Nanobody substitutions against a DUF503 domain-containing protein

The surface covered by the binder was a helix and the neighboring strands of a DUF503 domain-containing protein from Synergistales. It mixed charged side chains with hydrophobic ones and exposed strand backbone. All structures and binding outcomes here were predictions, with no affinity measurement behind them.

Target sequence: MTGVPKIFLAITLMTIRIPSAGSLKDRRHVVKSLIDLLRKRLNVSVSDLGPDNTWDLAYIAVASVTSSAKEAESLLDAVERSVLSAEAKNGFEIINFDREVEYYGQIKG

Starting nanobody sequence: QVQLQESGGGLVQAGGSLRLSCAVSGITVSSASVYWYRQAPGKQRELVAIISKSGIPVYADSAKGRFTISRDNTKNTVYLQMDNLKPEDTAVYYCNARPRFQSYWGQGTQVTVSS

Modelled complex:
């Protein structure tokens, strides 16, 4: 019997407020800067989930695949630390930060 | 009714230590990220330290190596241990708790560091 290794997903959903934004251009700048920071520092996929019609609010998703729950938790710690450190300097406030690890014990093909 | 009460401030000589407390009621403290800010007279409020819902500490440059933030879930309290205090640390210290989509402030505690 050939076993498929377990896979683990590290998942974050964060909500930020951008109190200094006065336009959608300002929103795009702040969000892009945060996404670029996360991609540069960490092996993660990052997506701006909108809303596209609001300039002071953003939902941002982060995800990555790891080979263990421990690695997934360490990655989530790194994401959270990076975002919190950036908050102090970059003109946004975190108003929600949810994180979880999901795993698939068996993938059937 | 979420309430935050800071305590532990006071007068201390340079090089001394203080431990500030932020007692939280109305929510479980681990449901919120908790921020410590300070504001000296005539200056803008500045971030000192954060402890996230997950327990991850983050420090401003001025606090690194001297201050330690921690959380005691059984006492529903966040602490700021301040060591090797300097006159420049003189300020009113505020805690700010951010549960999901909300933000609450305490009234502040005065820290005065004499030379």
């Amino acid at each position: 019997m050939t076993g498929v290794p377990k896979i683990f997903l590290a998942i974050t959903l964060m909500t930020i407020r951008i109190p200094s934004a006065g336009s959608l251009k300002d929103r795009r700048h702040v969000v892009k800067s945060l996404i670029d920071l996360l991609r540069k520092r960490l092996n993660v996929s990052v997506s701006d989930l909108g809303p596209d019609n609001t300039w002071d609010l953003a939902y941002i998703a982060v995800a990555s695949v790891t080979s263990s729950a421990k690695e997934a938790e360490s990655l989530l710690d790194a994401v959270e630390r990076s975002v919190l450190s950036a908050e102090a300097k970059n003109g946004f406030e975190i108003i929600n930060f949810d994180r979880e690890v999901e795993y698939y014990g068996q993938i059937k093909g | 009714q979420v309430q935050l009460q800071e305590s532990g401030g006071g007068l201390v000589q340079a090089g001394g230590s203080l431990r500030l407390s932020c007692a939280v009621s109305g929510i479980t403290v681990s449901s919120a990220s908790v921020y410590w800010y300070r504001q000296a007279p005539g200056k803008q409020r500045e971030l000192v330290a954060i402890i996230s819902k997950s327990g991850i500490p983050v420090y401003a440059d001025s606090a690194k190596g001297r201050f330690t933030i921690s959380r005691d879930n059984t006492k529903n309290t966040v602490y700021l241990q301040m060591d090797n205090l300097k006159p420049e640390d003189t300020a009113v210290y505020y805690c700010n708790a951010r549960p999901r989509f909300q933000s609450y402030w305490g009234q502040g505690t005065q820290v005065t560091v004499s030379s």

Numbering ran sequentially along each chain, without an antibody numbering scheme. At the start, the nanobody's CDR2 lay across the target's helix (D77 to A88) and reached its strand at F97 to R99. CDR3 met the target's T15, E87, I95, N96 and D98, CDR1 contributed Y35, and framework L47 rested on the target's A88. Each variant was made from and compared with the working design, the best one so far, initially the starting nanobody.

Given R100S, the binder was predicted to bind the target far worse. Its R100, in CDR3, had lain against the target's N96 and formed a salt bridge with the target's D98. Serine has neither the reach nor the charge for that pairing, which may explain why no reliable complex emerged.

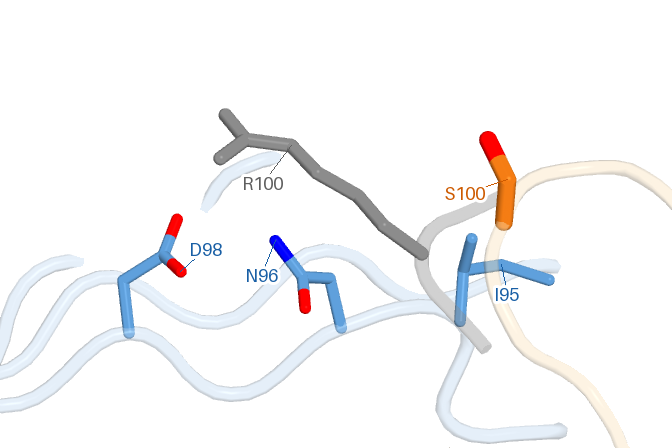
R100S near the target's I95, N96 and D98, with the old side chain gray, the new one orange and target residues blue. The close-ups each come from a single predicted structure, whose polar contacts are dashed; some don't hold up in repeat predictions, and the text doesn't count them.

The predicted annotation for R100F was strongly affinity-reducing. Phenylalanine restored bulk at this position but offered no charge to the target's D98, and the binder again could not be placed with confidence. Since a small polar residue and a large aromatic one fared alike, arginine's charge was plausibly what the starting loop needed.

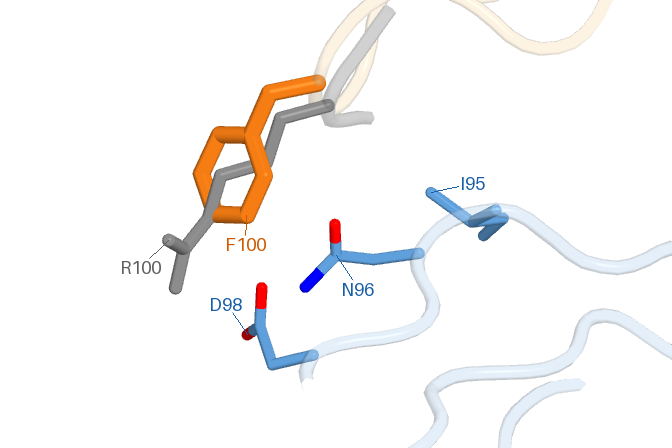
R100F beside the target's I95, N96 and D98.

The binder was altered by P99E and F101E, both in CDR3, and its predicted grip tightened. Its P99 had only grazed the target's I95, and E99 made no lasting contact. Its F101 had packed against the target's T15, I95 and N96, with a backbone-to-backbone hydrogen bond to I95. E101 gave up N96, kept the rest and added a hydrogen bond to T15. A polar tip may suit that hydroxyl-bearing spot, although this variant could not separate the substitutions. It became the working design.

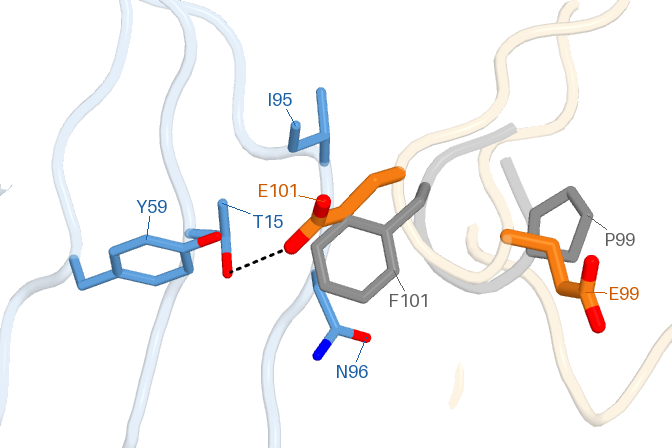
P99E and F101E with the target's T15, Y59, I95 and N96.

S52F with I56M was flagged as a predicted affinity loss. In CDR2, S52 had hydrogen-bonded to the target's E80, while I56 lay over the helix at D77, E80 and R81. The binder adopted a different pose, with F52 against the target's D77 and M56 touching only R81. Losing the hydroxyl and adding bulk may have displaced the loop, but neither substitution could be blamed alone.

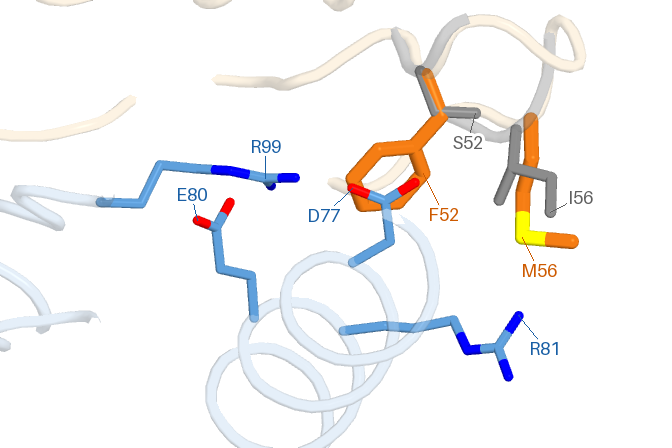
S52F and I56M with the target's D77, E80, R81 and R99, the old binder laid onto the new pose.

Y35I with I50D was evaluated for its effect on binding, and the computed call was strongly unfavorable. Y35 in CDR1 had packed against and hydrogen-bonded to the target's E87, and I50 in CDR2 had covered the target's L84. No dependable pose remained. Isoleucine cannot replace tyrosine's hydrogen bond, and aspartate would put a charge against a leucine, so either could have been responsible.

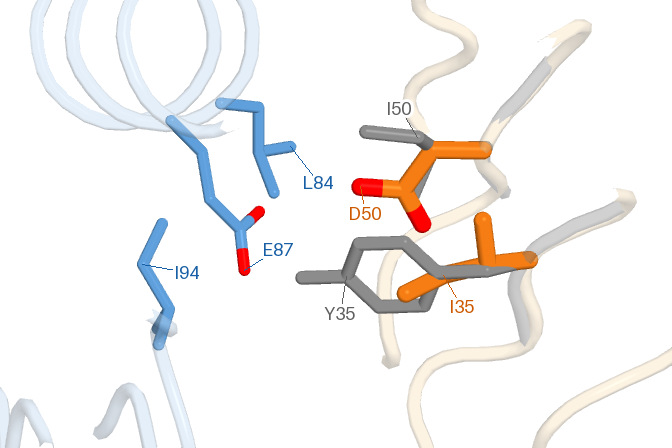
Y35I and I50D near the target's L84, E87 and I94, the variant laid onto the earlier design's pose.

With K53S and E101F, the binder was expected to bind worse. K53 in CDR2 had formed a salt bridge with the target's D98 and a hydrogen bond to its F97 backbone, whereas serine held no stable contact. F101 packed against the target's L57 and I95 but lacked E101's hydrogen bonds to T15 and the I95 backbone. The binder's R100 gained contact with the target's N96, and its R98 lost a hydrogen bond to the target's I94 backbone. The new packing apparently did not repay the polar losses.

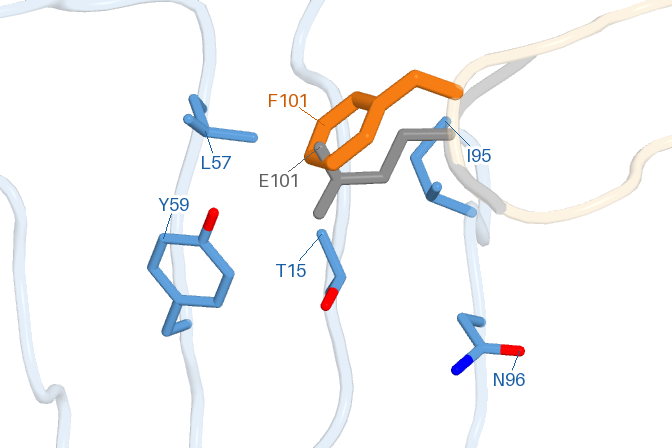
E101F with the target's T15, L57, Y59, I95 and N96.

For S52N with V58I, the predicted annotation was strongly affinity-reducing. In CDR2, S52 had bonded to the target's E80, and V58 had rested on its R81, L84 and S85. Both replacements broadly preserved the chemistry while adding size, yet the model found no convincing placement. This suggested little spare room against the helix at one or both positions.

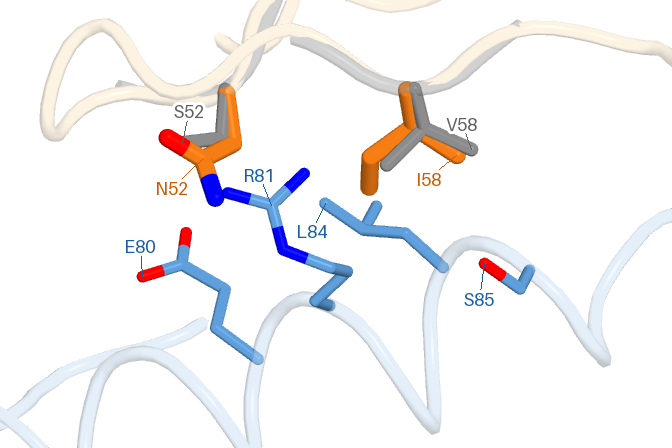
S52N and V58I near the target's E80, R81, L84 and S85, the variant laid onto the earlier design's pose.

The binder was altered by I56F and R98L, and its modelled grip loosened sharply. Its R98, in CDR3, had linked the target's helix and strand through a salt bridge to E87 and a hydrogen bond to the I94 backbone. Leucine can form neither, and phenylalanine may have fitted poorly where I56 had covered the target's D77, E80 and R81. The pose became uncertain, and the two effects could not be told apart.

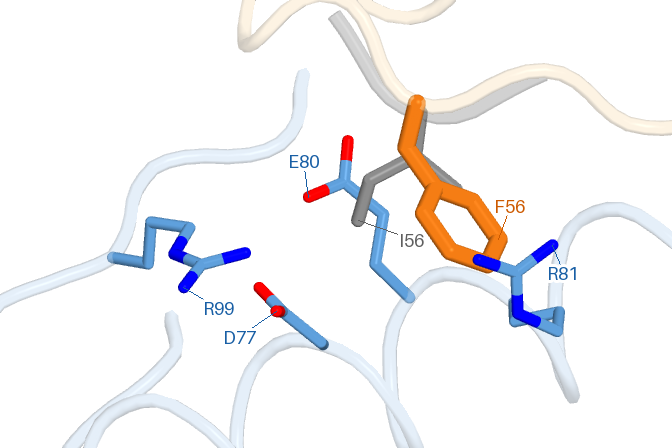
I56F near the target's D77, E80, R81 and R99, the variant laid onto the earlier design's pose.

The flag on Y35R with E101M was a large predicted affinity loss. Arginine might in principle have paired with the target's E87, but it removed the tyrosine ring that had packed there. Methionine lacked the carboxylate with which E101 had bonded to the target's T15. Without a reliable complex, these remained only possible causes.

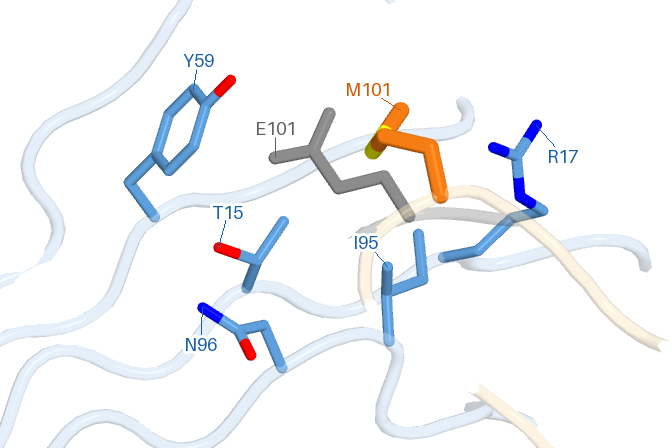
E101M with the target's T15, R17, Y59, I95 and N96.

E101F was evaluated alone, and the predicted call was strongly unfavorable. The binder had no well-defined pose once the glutamate that bonded to the target's T15 and packed on I95 was gone. This isolated a preference for glutamate over the original phenylalanine, at least with the binder's E99 present. The contacts did not explain why the same substitution had cost less alongside K53S.

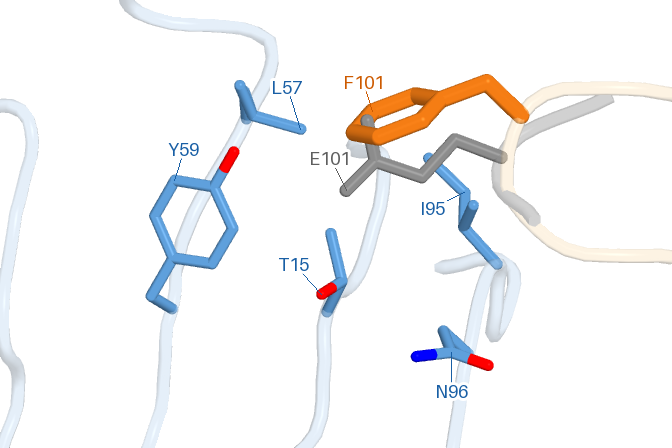
E101F beside the target's T15, L57, Y59, I95 and N96.

Given S52D, the binder was predicted to bind far worse and could not be positioned reliably. Serine had donated a hydrogen bond to the target's E80, whereas aspartate would face that carboxylate with a like charge. Repulsion was a likely contributor. Together with the paired phenylalanine and asparagine variants, this suggested a site suited to a small, neutral hydrogen-bond donor.

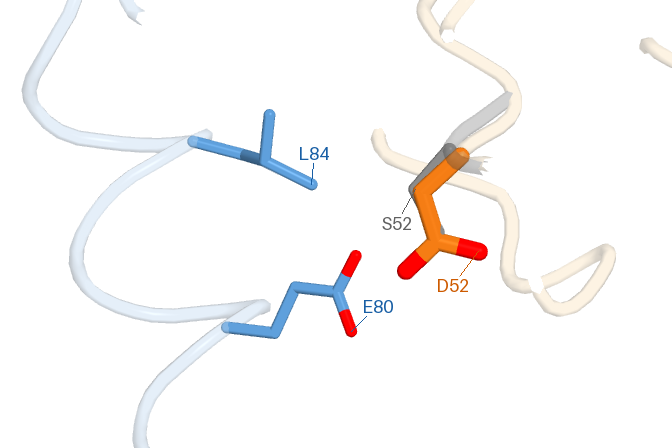
S52D near the target's E80 and L84, the variant laid onto the earlier design's pose.

S54L with P57Y, both in CDR2, was annotated as strongly affinity-reducing in the prediction. S54 had also hydrogen-bonded to the target's E80, and the binder's P57 had bonded to R81 through its backbone. Leucine removed the hydroxyl, while tyrosine could in principle have kept the backbone bond. That made S54L the more obvious suspect, but neither was tested alone, and no trustworthy pose was available to inspect.

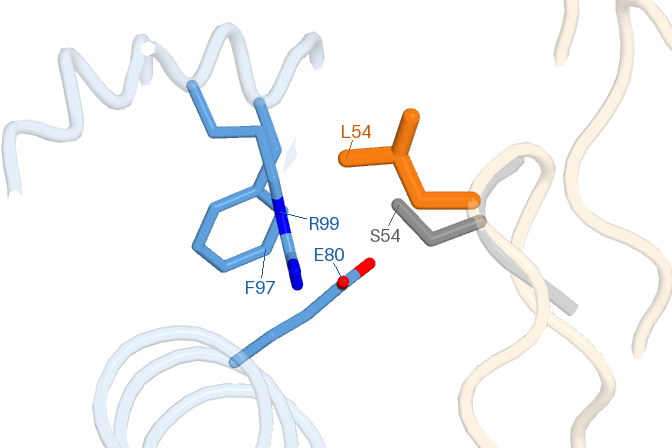
S54L with the target's E80, F97 and R99.

The binder was altered by I50N and K53R, and its predicted grip became far looser, with no settled pose. Asparagine put a polar amide where I50 had packed on the target's L84. Arginine retained the charge that K53 had offered the target's D98, though its broader tip might not bond to the F97 backbone in the same way. The pair did not show whether arginine alone would be tolerated.

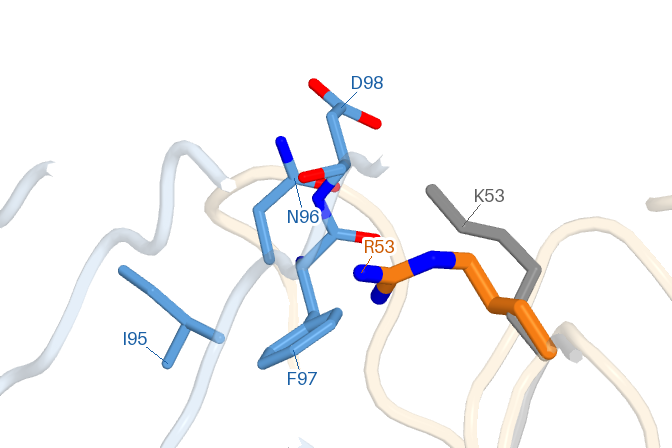
K53R near the target's I95, N96, F97 and D98, the variant laid onto the earlier design's pose.

R98Y was flagged as a large predicted affinity loss. Tyrosine can donate a hydrogen bond, but it cannot reproduce arginine's salt bridge to the target's E87 while also bonding to the I94 backbone. The binder's placement became unreliable. This single substitution, consistent with the earlier leucine variant, pointed to a need for a long, positively charged donor at the binder's position 98.

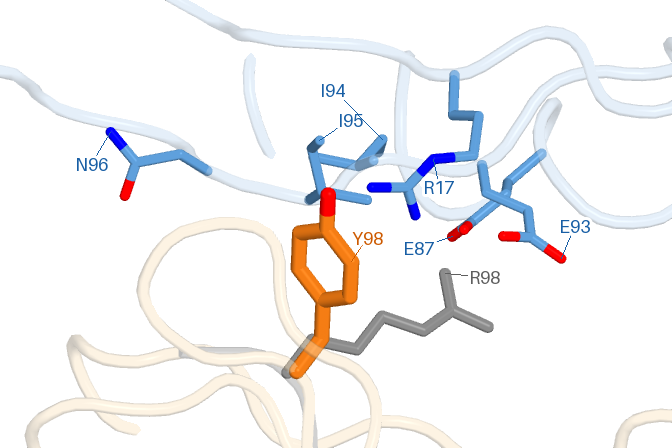
R98Y near the target's R17, E87, E93, I94, I95 and N96, the variant laid onto the earlier design's pose.

S33N with P57I was evaluated, and the computed call was favorable. S33 in CDR1 had made no consistent contact, and N33 just brushed the target's L84 and I94. The binder's I57 kept proline's backbone hydrogen bond to the target's R81. Nearby, I56 gained packing on the target's L84 while V58 lost its contact with R81. CDR2 may have settled differently on the helix, but these small shifts did not clearly explain the gain or assign it to either substitution. Both entered the working design.

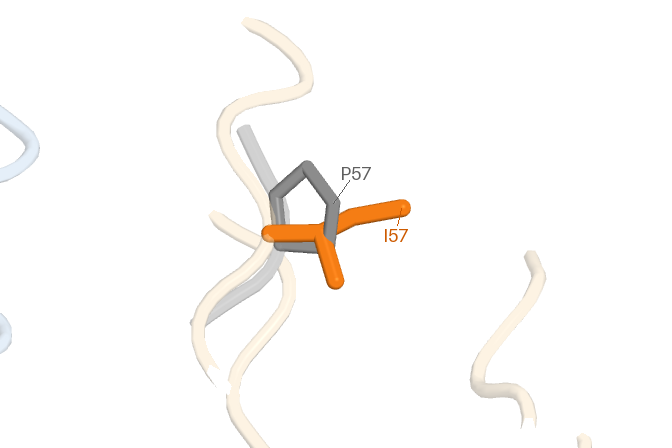
P57I, with no target residue close enough to be drawn.

With S103V, the binder was expected to bind better. S103 in CDR3 had made no persistent contact, whereas valine packed against the target's I95. Although the binder's V58 lost contact with the target's S85, the added hydrophobic cover on the strand probably outweighed it. V103 was carried into the working design.

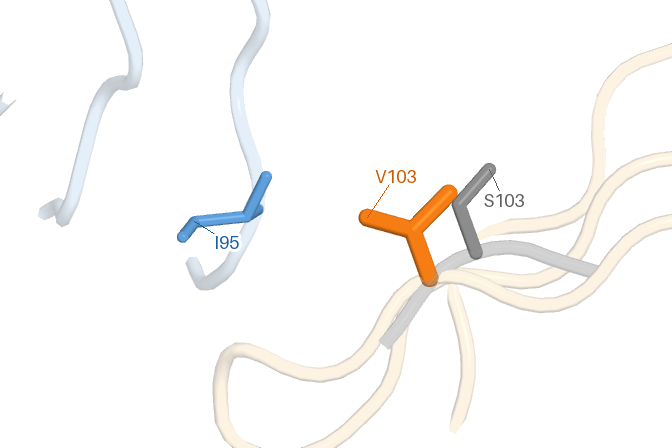
S103V beside the target's I95.

The predicted annotation for E101W was affinity-reducing. By this stage E101 packed on the target's T15, Y59 and I95, and hydrogen-bonded to T15, Y59 and the I95 backbone. Tryptophan packed on the target's T15, L57 and I95 but made none of those bonds. The binder's R98 gained contact with the target's E93, but K53 lost its links to F97 and D98, and S54 left the target's R99. The large ring apparently disturbed the fit as far away as CDR2.

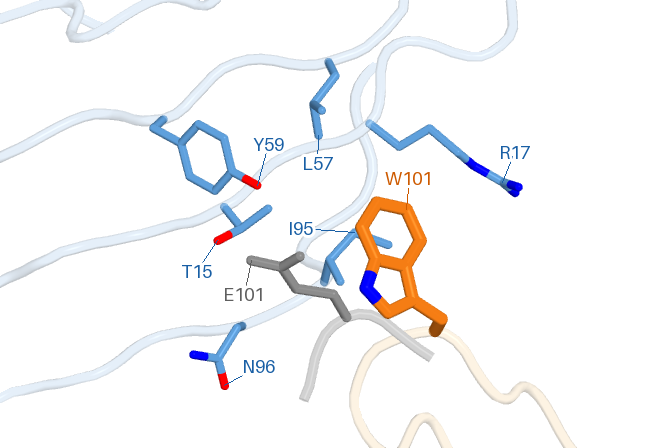
E101W with the target's T15, R17, L57, Y59, I95 and N96.

The binder was altered by I56H and R100Y, and its modelled grip loosened greatly, leaving no credible pose. I56 had spanned the target's D77, E80, R81 and L84, and a polar ring might cover that stretch poorly. The binder's R100 now only skimmed the target's I95 and N96, so the starting salt bridge could not account for the result. Either substitution might still have been responsible.

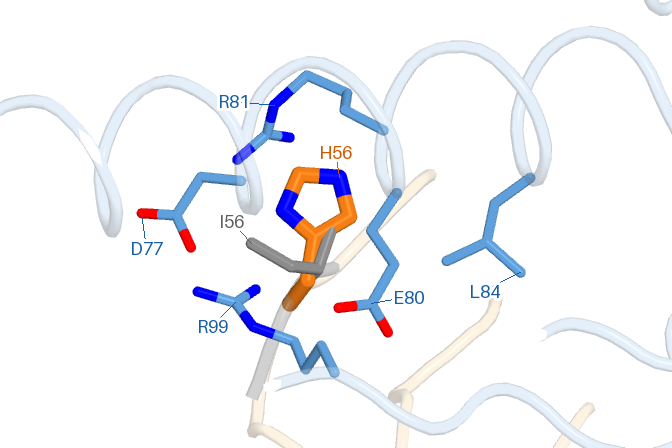
I56H near the target's D77, E80, R81, L84 and R99, the variant laid onto the earlier design's pose.

E101F, applied to the updated working design, was flagged as a large predicted affinity loss. Phenylalanine kept only the packing on the target's I95, giving up glutamate's hydrogen bonds and its contacts with T15 and Y59. The binder's K53 and R98 lost their bonds to the target's F97 and I94 backbones, and S54 lost contact with the target's R99, while V58 regained S85. As with tryptophan, removing the polar anchor seemed to unsettle the wider interface.

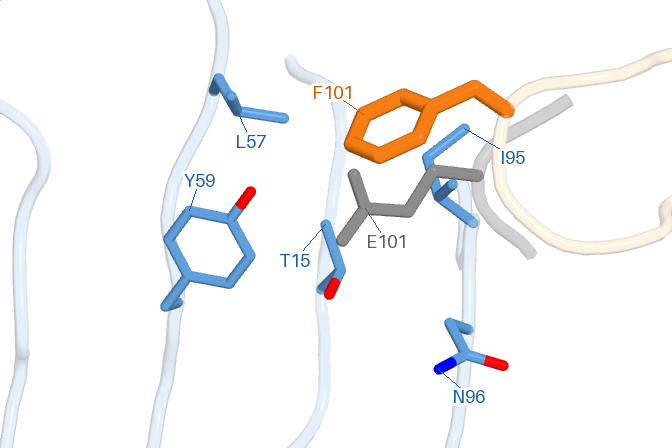
E101F among the target's T15, L57, Y59, I95 and N96.

The best design overall carried S33N, P57I, P99E, F101E and S103V. It was predicted to bind far better than the starting nanobody, with a confidently modelled interface.

Final nanobody sequence: QVQLQESGGGLVQAGGSLRLSCAVSGITVSSANVYWYRQAPGKQRELVAIISKSGIIVYADSAKGRFTISRDNTKNTVYLQMDNLKPEDTAVYYCNAREREQVYWGQGTQVTVSS

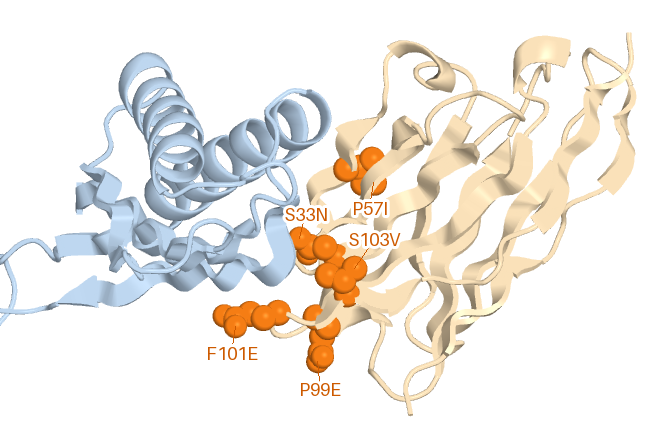
The whole final complex, with the target pale blue, the binder pale orange and side chains that differ from the start as orange spheres.

Along the target's strands, the predictions favored glutamate at binder position 101, bonding to the target's T15 and Y59 while its backbone paired with I95. They also favored a small hydrophobic residue at binder position 103 to cover I95, and arginine at binder position 98 to join the target's E87 and I94 backbone. Along the helix, they favored the small hydroxyl of the binder's S52 facing the target's E80.

Support for the other positions came from modelled contacts and paired substitutions, and was less direct. It favored keeping the binder's S54 at the target's E80, Y35 at E87, K53 at F97 and D98, and the aliphatic I50, I56 and V58 around L84. The predictions argued against aromatic rings at binder positions 98 and 101, a negative charge facing the target's E80, and extra bulk or polarity in the aliphatic patch. Replacing the binder's R100 was also disfavored each time it was tried. Overall, they favored preserving the polar anchors and adding modest packing at their edges.